# Substitutions in a minibinder against a Bacillota transcriptional regulator

The target was a transcriptional regulator from Bacillota.

Target sequence: MIKEQPLVVQKGESVDFTPYESKFKALADQKRLQIMYELTQRGNTCVCDLVDILDMPQSKLSYHLKILLDAGLINRETRGTWSYYELNHNEVNHLLSPELCCIFRK

Starting minibinder: GEEERLEKKMKSLVKEMKEEGASKKLLKKFEEAEKKSREEAMKALEELAEEFKRRAAKEGISEERIRAFFRLAADIVVLYWLLRRASQ

Structure prediction before any mutation:
Amino acid sequence: MIKEQPLVVQKGESVDFTPYESKFKALADQKRLQIMYELTQRGNTCVCDLVDILDMPQSKLSYHLKILLDAGLINRETRGTWSYYELNHNEVNHLLSPELCCIFRK
Amino acid sequence: GEEERLEKKMKSLVKEMKEEGASKKLLKKFEEAEKKSREEAMKALEELAEEFKRRAAKEGISEERIRAFFRLAADIVVLYWLLRRASQ
């Protein structure tokens, strides 16, 4: 009987958890989910409009937008002095099951 | 509906954590938090994710299982959000 002896002692194919964990942490907030939903419905949207839509002070909105941006769940485009945001649909589609990702798809 | 989908996703997540040998104490804490409030359940889910990461790093869990776990977790968070919106 041959004992199972690995030819190479690996700690496995060590996968970097950081992209999965950071995206999950960014997603796991009720306000951030609402922001993502509004961007889904509206498309590319100015931060000033988001303040009104969400009834959220700009400093609090900016805090959440930075978390979403750093995790890659939204994209930012600057035109002149204005920042515009839109959902990163491809990343969101990869995070959720097919029956749920449609919520964040137009 | 969405409550039934949430229950199914929760059972799948608990099953995944049990197969990874998560502590019974942590799993009970998650289940108790879920009964109290969705906010507490979301915090407990983050704790489960940390435990999953810690065990996966030790045991060399495949990327497929990592993606499956985080997909379940993300689905649960979205379902909590949907249910909260429906109740308002």
């Amino acid at each position: 009987m041959i004992k199972e002896q690995p030819l190479v002692v690996q700690k496995g194919e060590s996968v970097d958890f950081t992209p999965y964990e950071s995206k999950f942490k960014a997603l796991a907030d009720q306000k951030r989910l609402q922001i993502m939903y509004e961007l889904t419905q509206r498309g590319n949207t100015c931060v000033c409009d988001l303040v009104d839509i969400l009834d959220m002070p700009q400093s609090k909105l900016s805090y959440h937008l930075k978390i979403l941006l750093d995790a890659g769940l939204i994209n930012r485009e600057t035109r002149g002095t204005w920042s515009y945001y839109e959902l990163n649909h491809n990343e969101v589609n990869h995070l959720l099951s097919p029956e749920l990702c449609c919520i964040f798809r137009k | 509906g969405e409550e039934e989908r949430l229950e199914k996703k929760m059972k799948s997540l608990v099953k995944e954590m049990k197969e990874e040998g998560a502590s019974k104490k942590l799993l009970k804490k998650f289940e108790e938090a879920e009964k109290k409030s969705r906010e507490e359940a979301m915090k407990a889910l983050e704790e489960l994710a940390e435990e999953f990461k810690r065990r996966a790093a030790k045991e060399g869990i495949s990327e497929e299982r990592i993606r499956a776990f985080f997909r379940l977790a993300a689905d649960i968070v979205v379902l909590y959000w949907l249910l909260r919106r429906a109740s308002q």

Every structure and binding outcome here was predicted by computation, and none was measured.

## A56I+L79M

The binder's Ala56, in helix 3, lay against target Phe17, and its Leu79, in helix 4, against target Leu100. With both replaced, computed binding went down. Ile56 and Met79 kept the same partners, so the contacts did not explain the loss. The starting sequence remained the working design.

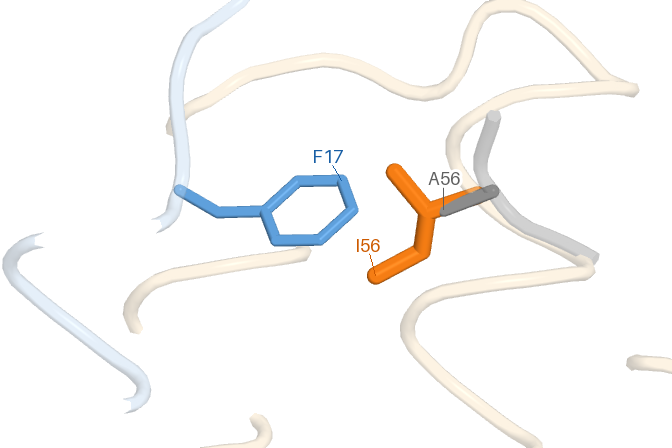
A56I beside target Phe17, with the old side chain gray, the new one orange and the target blue. These views use one predicted model apiece and draw its polar contacts as dashes; only those that persist from model to model count as bonds in the text.

## E46T+R84E

In helix 3, binder Glu46 grazed target Phe24 and Ala28, while Arg84 in helix 4 just reached target Gln30. This variant ranked better and became the working design. Thr46 settled against target Lys25, Glu84 against target Gln30, and binder Val77 gained target Leu27. Closer packing probably helped, though neither substitution was tested alone.

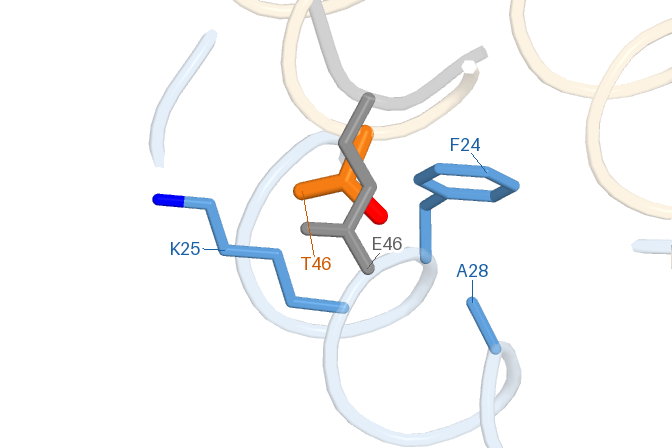
E46T with target Phe24, Lys25 and Ala28.

## R71E+L79I+L82F

Along binder helix 4, Arg71 hydrogen-bonded to the backbone of target His94 and rested on Leu96 and Ser97. Binder Leu79 and Leu82 met target Leu100 and Ile103, respectively. The modelled interaction got weaker. Ile79 kept its partner, but Glu71 lost the hydrogen bond, which a carboxylate cannot donate, and Phe82 found no lasting contact. Either loss could have been responsible.

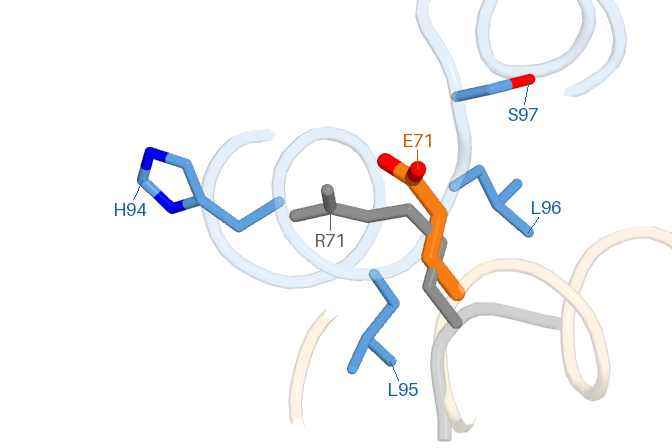
R71E with target His94, Leu95, Leu96 and Ser97.

## L45I+V77I+E84F

Binder Leu45 (helix 3) touched target Phe24, Val77 (helix 4) touched target Phe24, Leu27 and Ala28, and Glu84 met target Gln30. The variant ranked worse than the working design. Ile45 and Phe84 retained those partners, whereas Ile77 lost Leu27. Its extra bulk may have fitted poorly, but the other substitutions could also have contributed.

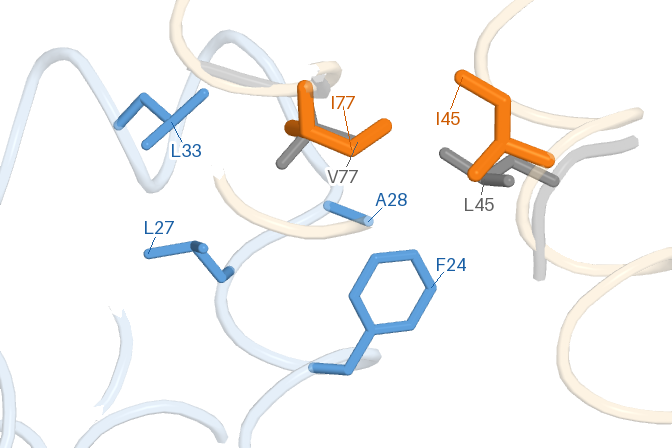
V77I and L45I among target Phe24, Leu27, Ala28 and Leu33.

## A73Y+A74W

Two alanines in binder helix 4 became aromatic. Ala73 had sat against target Phe24, and Ala74 had brushed target Phe24, Leu27, Leu95 and Leu96. Computed binding went down sharply. Tyr73 kept Phe24, and Trp74 reached target Tyr20, Lys23, Phe24, Leu27 and Leu95, but binder Met42, Leu45 and Thr46 all lost contacts. The rings probably wedged helix 3 away from the target.

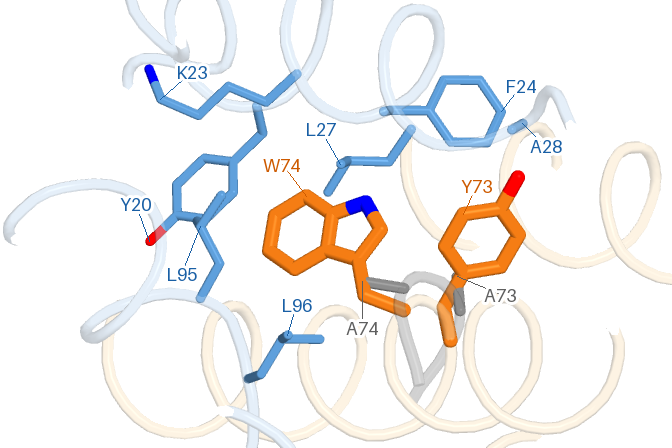
A74W and A73Y with target residues including Tyr20, Lys23, Phe24, Leu27 and Leu95.

## G60H+V77I

Gly60, in a binder loop, skimmed target Lys11, and binder Val77 contacted target Phe24, Leu27 and Ala28. Replacing them weakened the modelled interaction. His60 only grazed target Gly12 and Glu13, and Ile77 again lost Leu27. The repeat cast suspicion on isoleucine, although losing a flexible loop glycine could have carried its own cost.

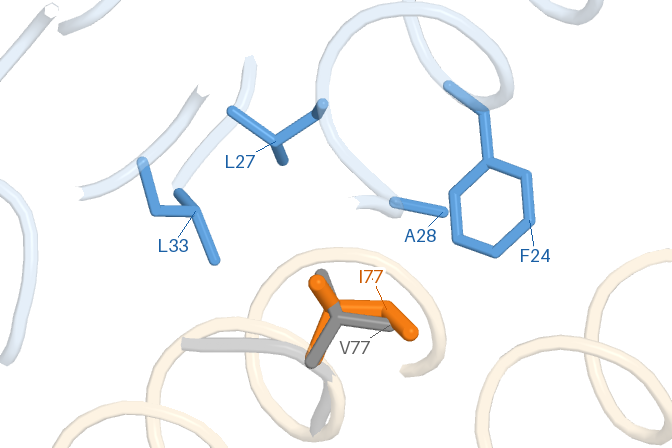
V77I with target Phe24, Leu27, Ala28 and Leu33.

## E39D+K53F+I66V

In binder helix 3, Glu39 had no consistent partner, while Lys53 lay on target Phe17 and formed a salt bridge with target Glu21. Ile66, in helix 4, touched target Val15, Phe17 and Tyr20. Computed binding went up, and all three substitutions entered the working design.

Phe53 lay against target Tyr20, Glu21 and Phe24, and binder Arg54 took over the salt bridge. Val66 kept Phe17 and Tyr20, and Asp39 brushed target Gln30. Covering the aromatic patch while preserving the charge pair plausibly helped, though K53F was not isolated. Binder Val77 lost target Leu27 here too, so that contact seemed dispensable.

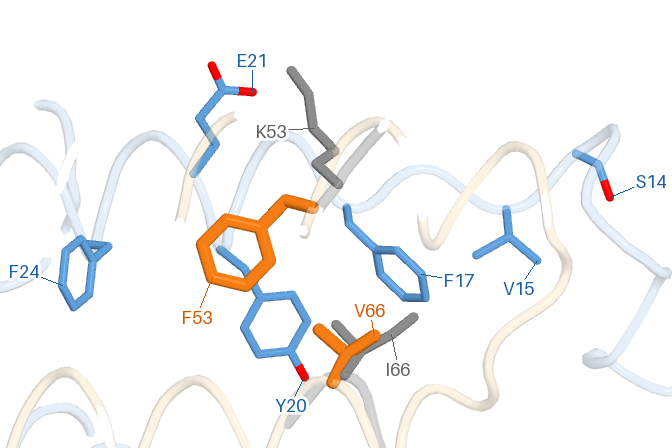
K53F and I66V near target Val15, Phe17, Tyr20, Glu21 and Phe24.

## M42L+V77A

Binder Met42, in helix 3, spanned target Ala28, Asp29 and Gln30, and binder Val77 met target Phe24 and Ala28. The variant ranked about level with the working design and was not kept. Leu42 preserved methionine's partners, Ala77 held only Ala28, and binder Phe70 and Val78 lost some packing. The interface apparently tolerated a smaller residue at 77.

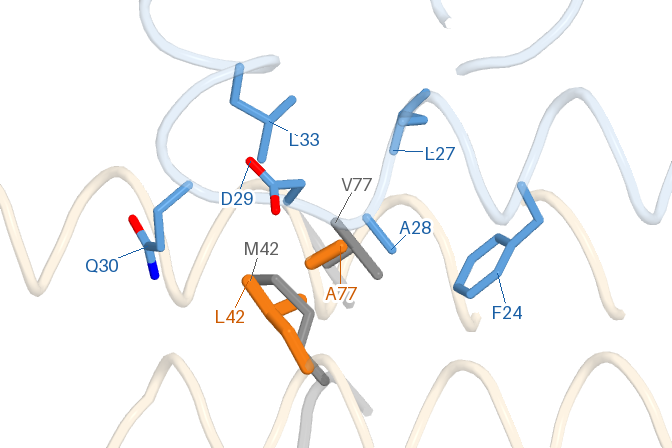
M42L and V77A with target Phe24, Ala28, Asp29 and Gln30.

## R38A+M42L

Binder Arg38, in helix 3, made glancing contact with target Gln30, and Met42 covered target Ala28 through Gln30. Computed binding hardly moved. Ala38 and Leu42 reproduced those contacts, while binder Val77 gained target Leu33 and Glu84 left Gln30. Neither the arginine's charge nor the methionine's sulfur seemed necessary.

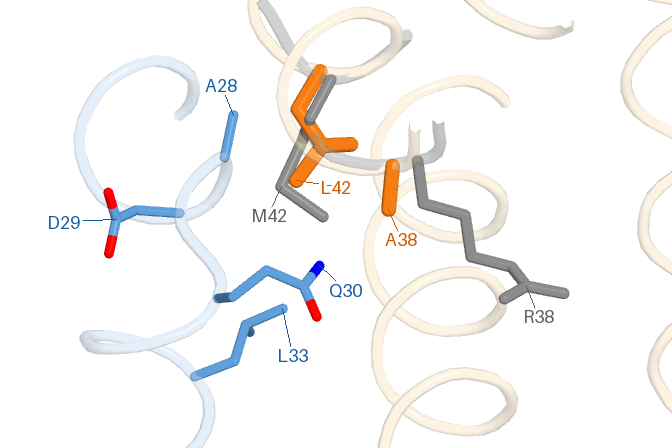
M42L and R38A with target Ala28, Asp29, Gln30 and Leu33.

## F53Y+A56V+R85Q

Binder Phe53 contacted target Tyr20, Glu21 and Phe24, and Ala56 touched target Phe17. In helix 4, Arg85 hydrogen-bonded to target Gln34 and leaned on Tyr37. This combination ranked worse.

Tyr53 shifted to target Phe17, Thr18 and Glu21, hydrogen-bonding to Thr18, and the salt bridge from binder Arg54 disappeared. Val56 kept Phe17, and Gln85 kept its hydrogen bond but left Tyr37. The shifted ring, added bulk at 56 or lost Tyr37 packing might each have mattered.

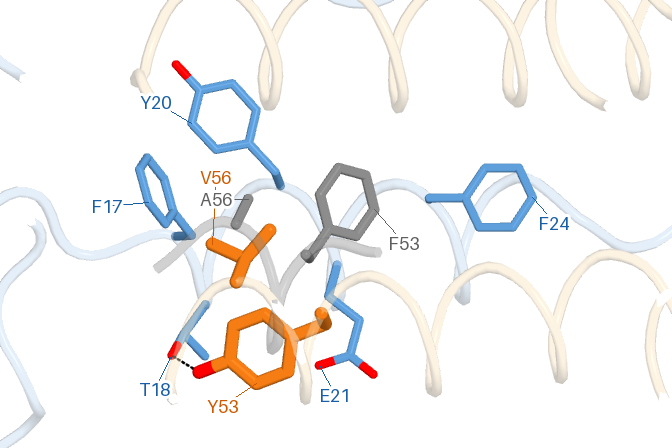
F53Y and A56V with target Phe17, Thr18, Tyr20, Glu21 and Phe24.

## K24P+A74S+V77A

Binder Lys24, in helix 2, had no stable target contact. Ala74 lightly touched target Phe24, Leu27 and Leu96, and Val77 rested on target Phe24 and Ala28. The modelled interaction was essentially unchanged. Pro24 stayed off the interface, Ser74 kept alanine's light contacts, and Ala77 again gave up Phe24. Small side chains appeared acceptable at 74 and 77.

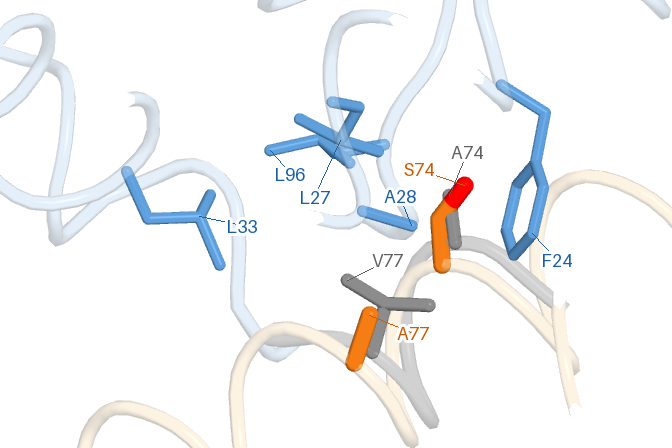
V77A and A74S with target Phe24, Leu27, Ala28 and Leu96.

## M42E+T46I

Binder Met42 lay along target Ala28, Asp29 and Gln30, and Thr46 along target Phe24 and Lys25. Their replacement left the ranking much as it was. Glu42 touched Ala28 and hydrogen-bonded to Gln30, while Ile46 moved onto Ala28. The new contacts may have offset those lost.

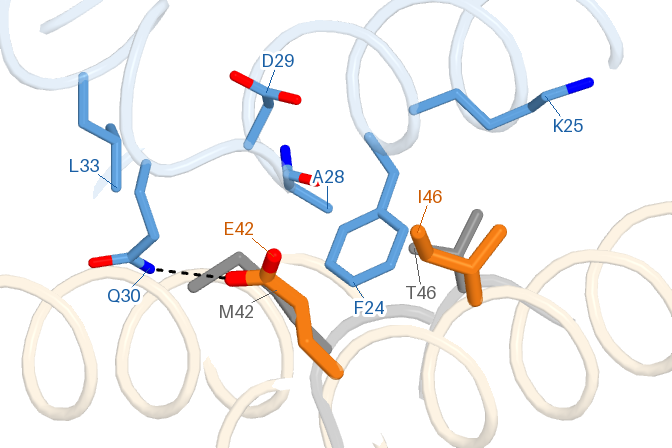
M42E and T46I with target Phe24, Lys25, Ala28, Asp29 and Gln30.

## I61F+A74S

Ile61, in a binder loop, grazed target Phe17, as Ala74 did target Phe24, Leu27 and Leu96. Computed binding held about steady. Phe61 and Ser74 were similarly marginal in their contacts. Binder Arg54 lost its salt bridge to target Glu21, suggesting that this pairing was not essential.

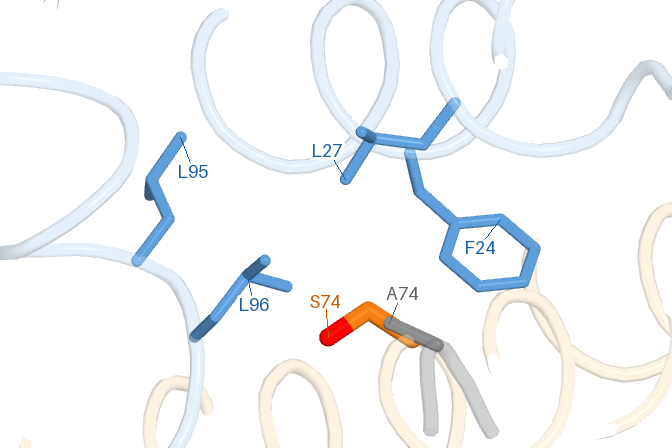
A74S with target Phe24, Leu27, Leu95 and Leu96.

## M42W+A73L

Binder Met42 contacted target Ala28 through Gln30, and Ala73 faced target Phe24. With both enlarged, the modelled interaction got weaker. Trp42 and Leu73 had the same partners, but binder Val78 lost target Leu96. Crowding was plausible, although the contacts gave no clear answer, since that loss also occurred in neutral variants.

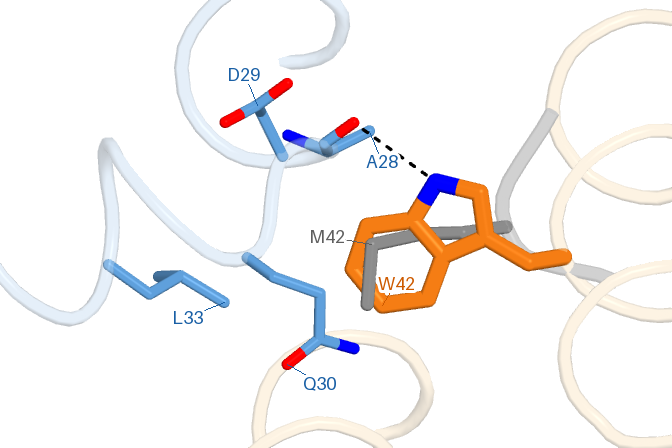
M42W with target Ala28, Asp29, Gln30 and Leu33.

## F53M+A73V

Binder Phe53 covered target Tyr20, Glu21 and Phe24, sharing the last with binder Ala73. The variant ranked about the same. Met53 turned to target Phe17 and Glu21, and Val73 kept Phe24. The binder's Arg54 salt bridge was lost, but its Phe70, Asp75 and Val77 gained packing that perhaps compensated.

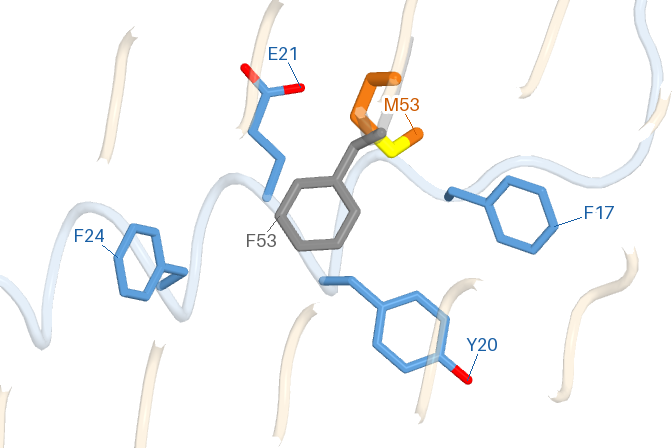
F53M with target Phe17, Tyr20, Glu21 and Phe24.

## R5M+E84S

Binder Arg5, in helix 1, just reached target Glu99 and Leu100, and Glu84 rested on target Gln30. There was no appreciable change in computed binding. Met5 settled onto Leu100 and Ser84 hydrogen-bonded to Gln30, exchanges probably too peripheral to matter.

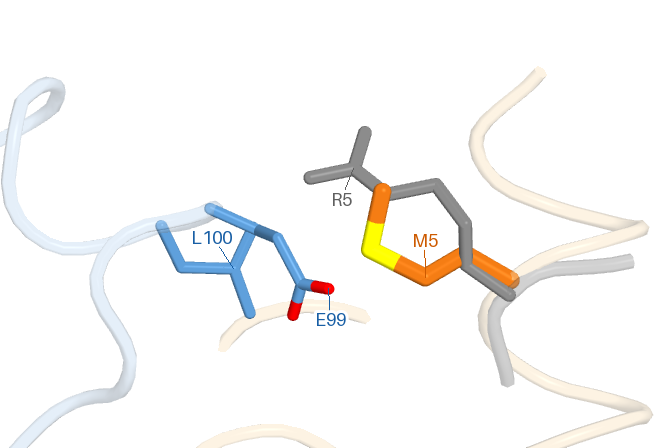
R5M with target Glu99 and Leu100.

## E39D+E46T+K53F+I66V+R84E

The best design carried these five substitutions. It ranked far better than the start, and its interface was predicted with confidence.

Final sequence: GEEERLEKKMKSLVKEMKEEGASKKLLKKFEEAEKKSRDEAMKALTELAEEFFRRAAKEGISEERVRAFFRLAADIVVLYWLLERASQ

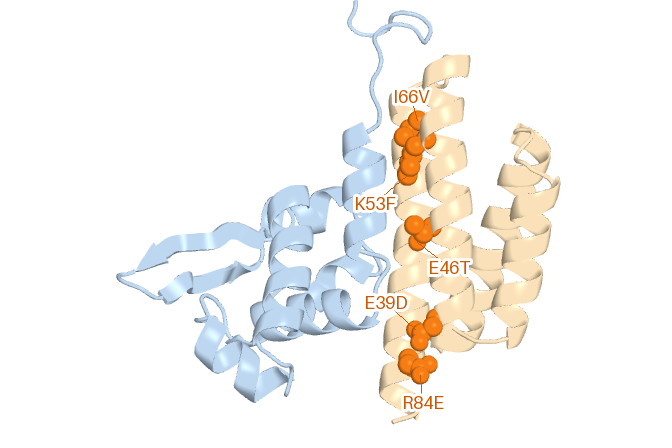
The final complex, with the target pale blue, the binder pale orange and side chains that differ from the start as orange spheres.

## What the predictions favored

Binder helices 3 and 4 carried a largely hydrophobic interface. The predictions favored Phe53, with methionine tolerated, beside Leu45, Val66 and Phe70 over the target's aromatic patch of Phe17, Tyr20 and Phe24. Binder Val78, Leu79 and Leu82 covered target Leu96, Leu100, Ile103 and Phe104, while Trp81 and Arg85 engaged target Gln34 and Tyr37. Hydrogen bonds joined binder Arg71 to the target's His94 backbone and binder Asp75 to target Ser97. Binder Phe70, Asp75, Val78 and Trp81 were never varied, so their importance was inferred from contacts alone.

Binder Thr46 and Glu84 improved computed binding as a pair, yet both positions accepted alternatives, as did position 42. The predictions favored staying small at binder positions 56 (alanine), 73 (alanine or valine), 74 (alanine or serine) and 77 (valine or alanine). They most strongly disfavored paired aromatics at 73 and 74. Variants containing Ile77, Leu73, a branched residue at 56 or a charge reversal at 71 also ranked worse, although each carried other substitutions as well.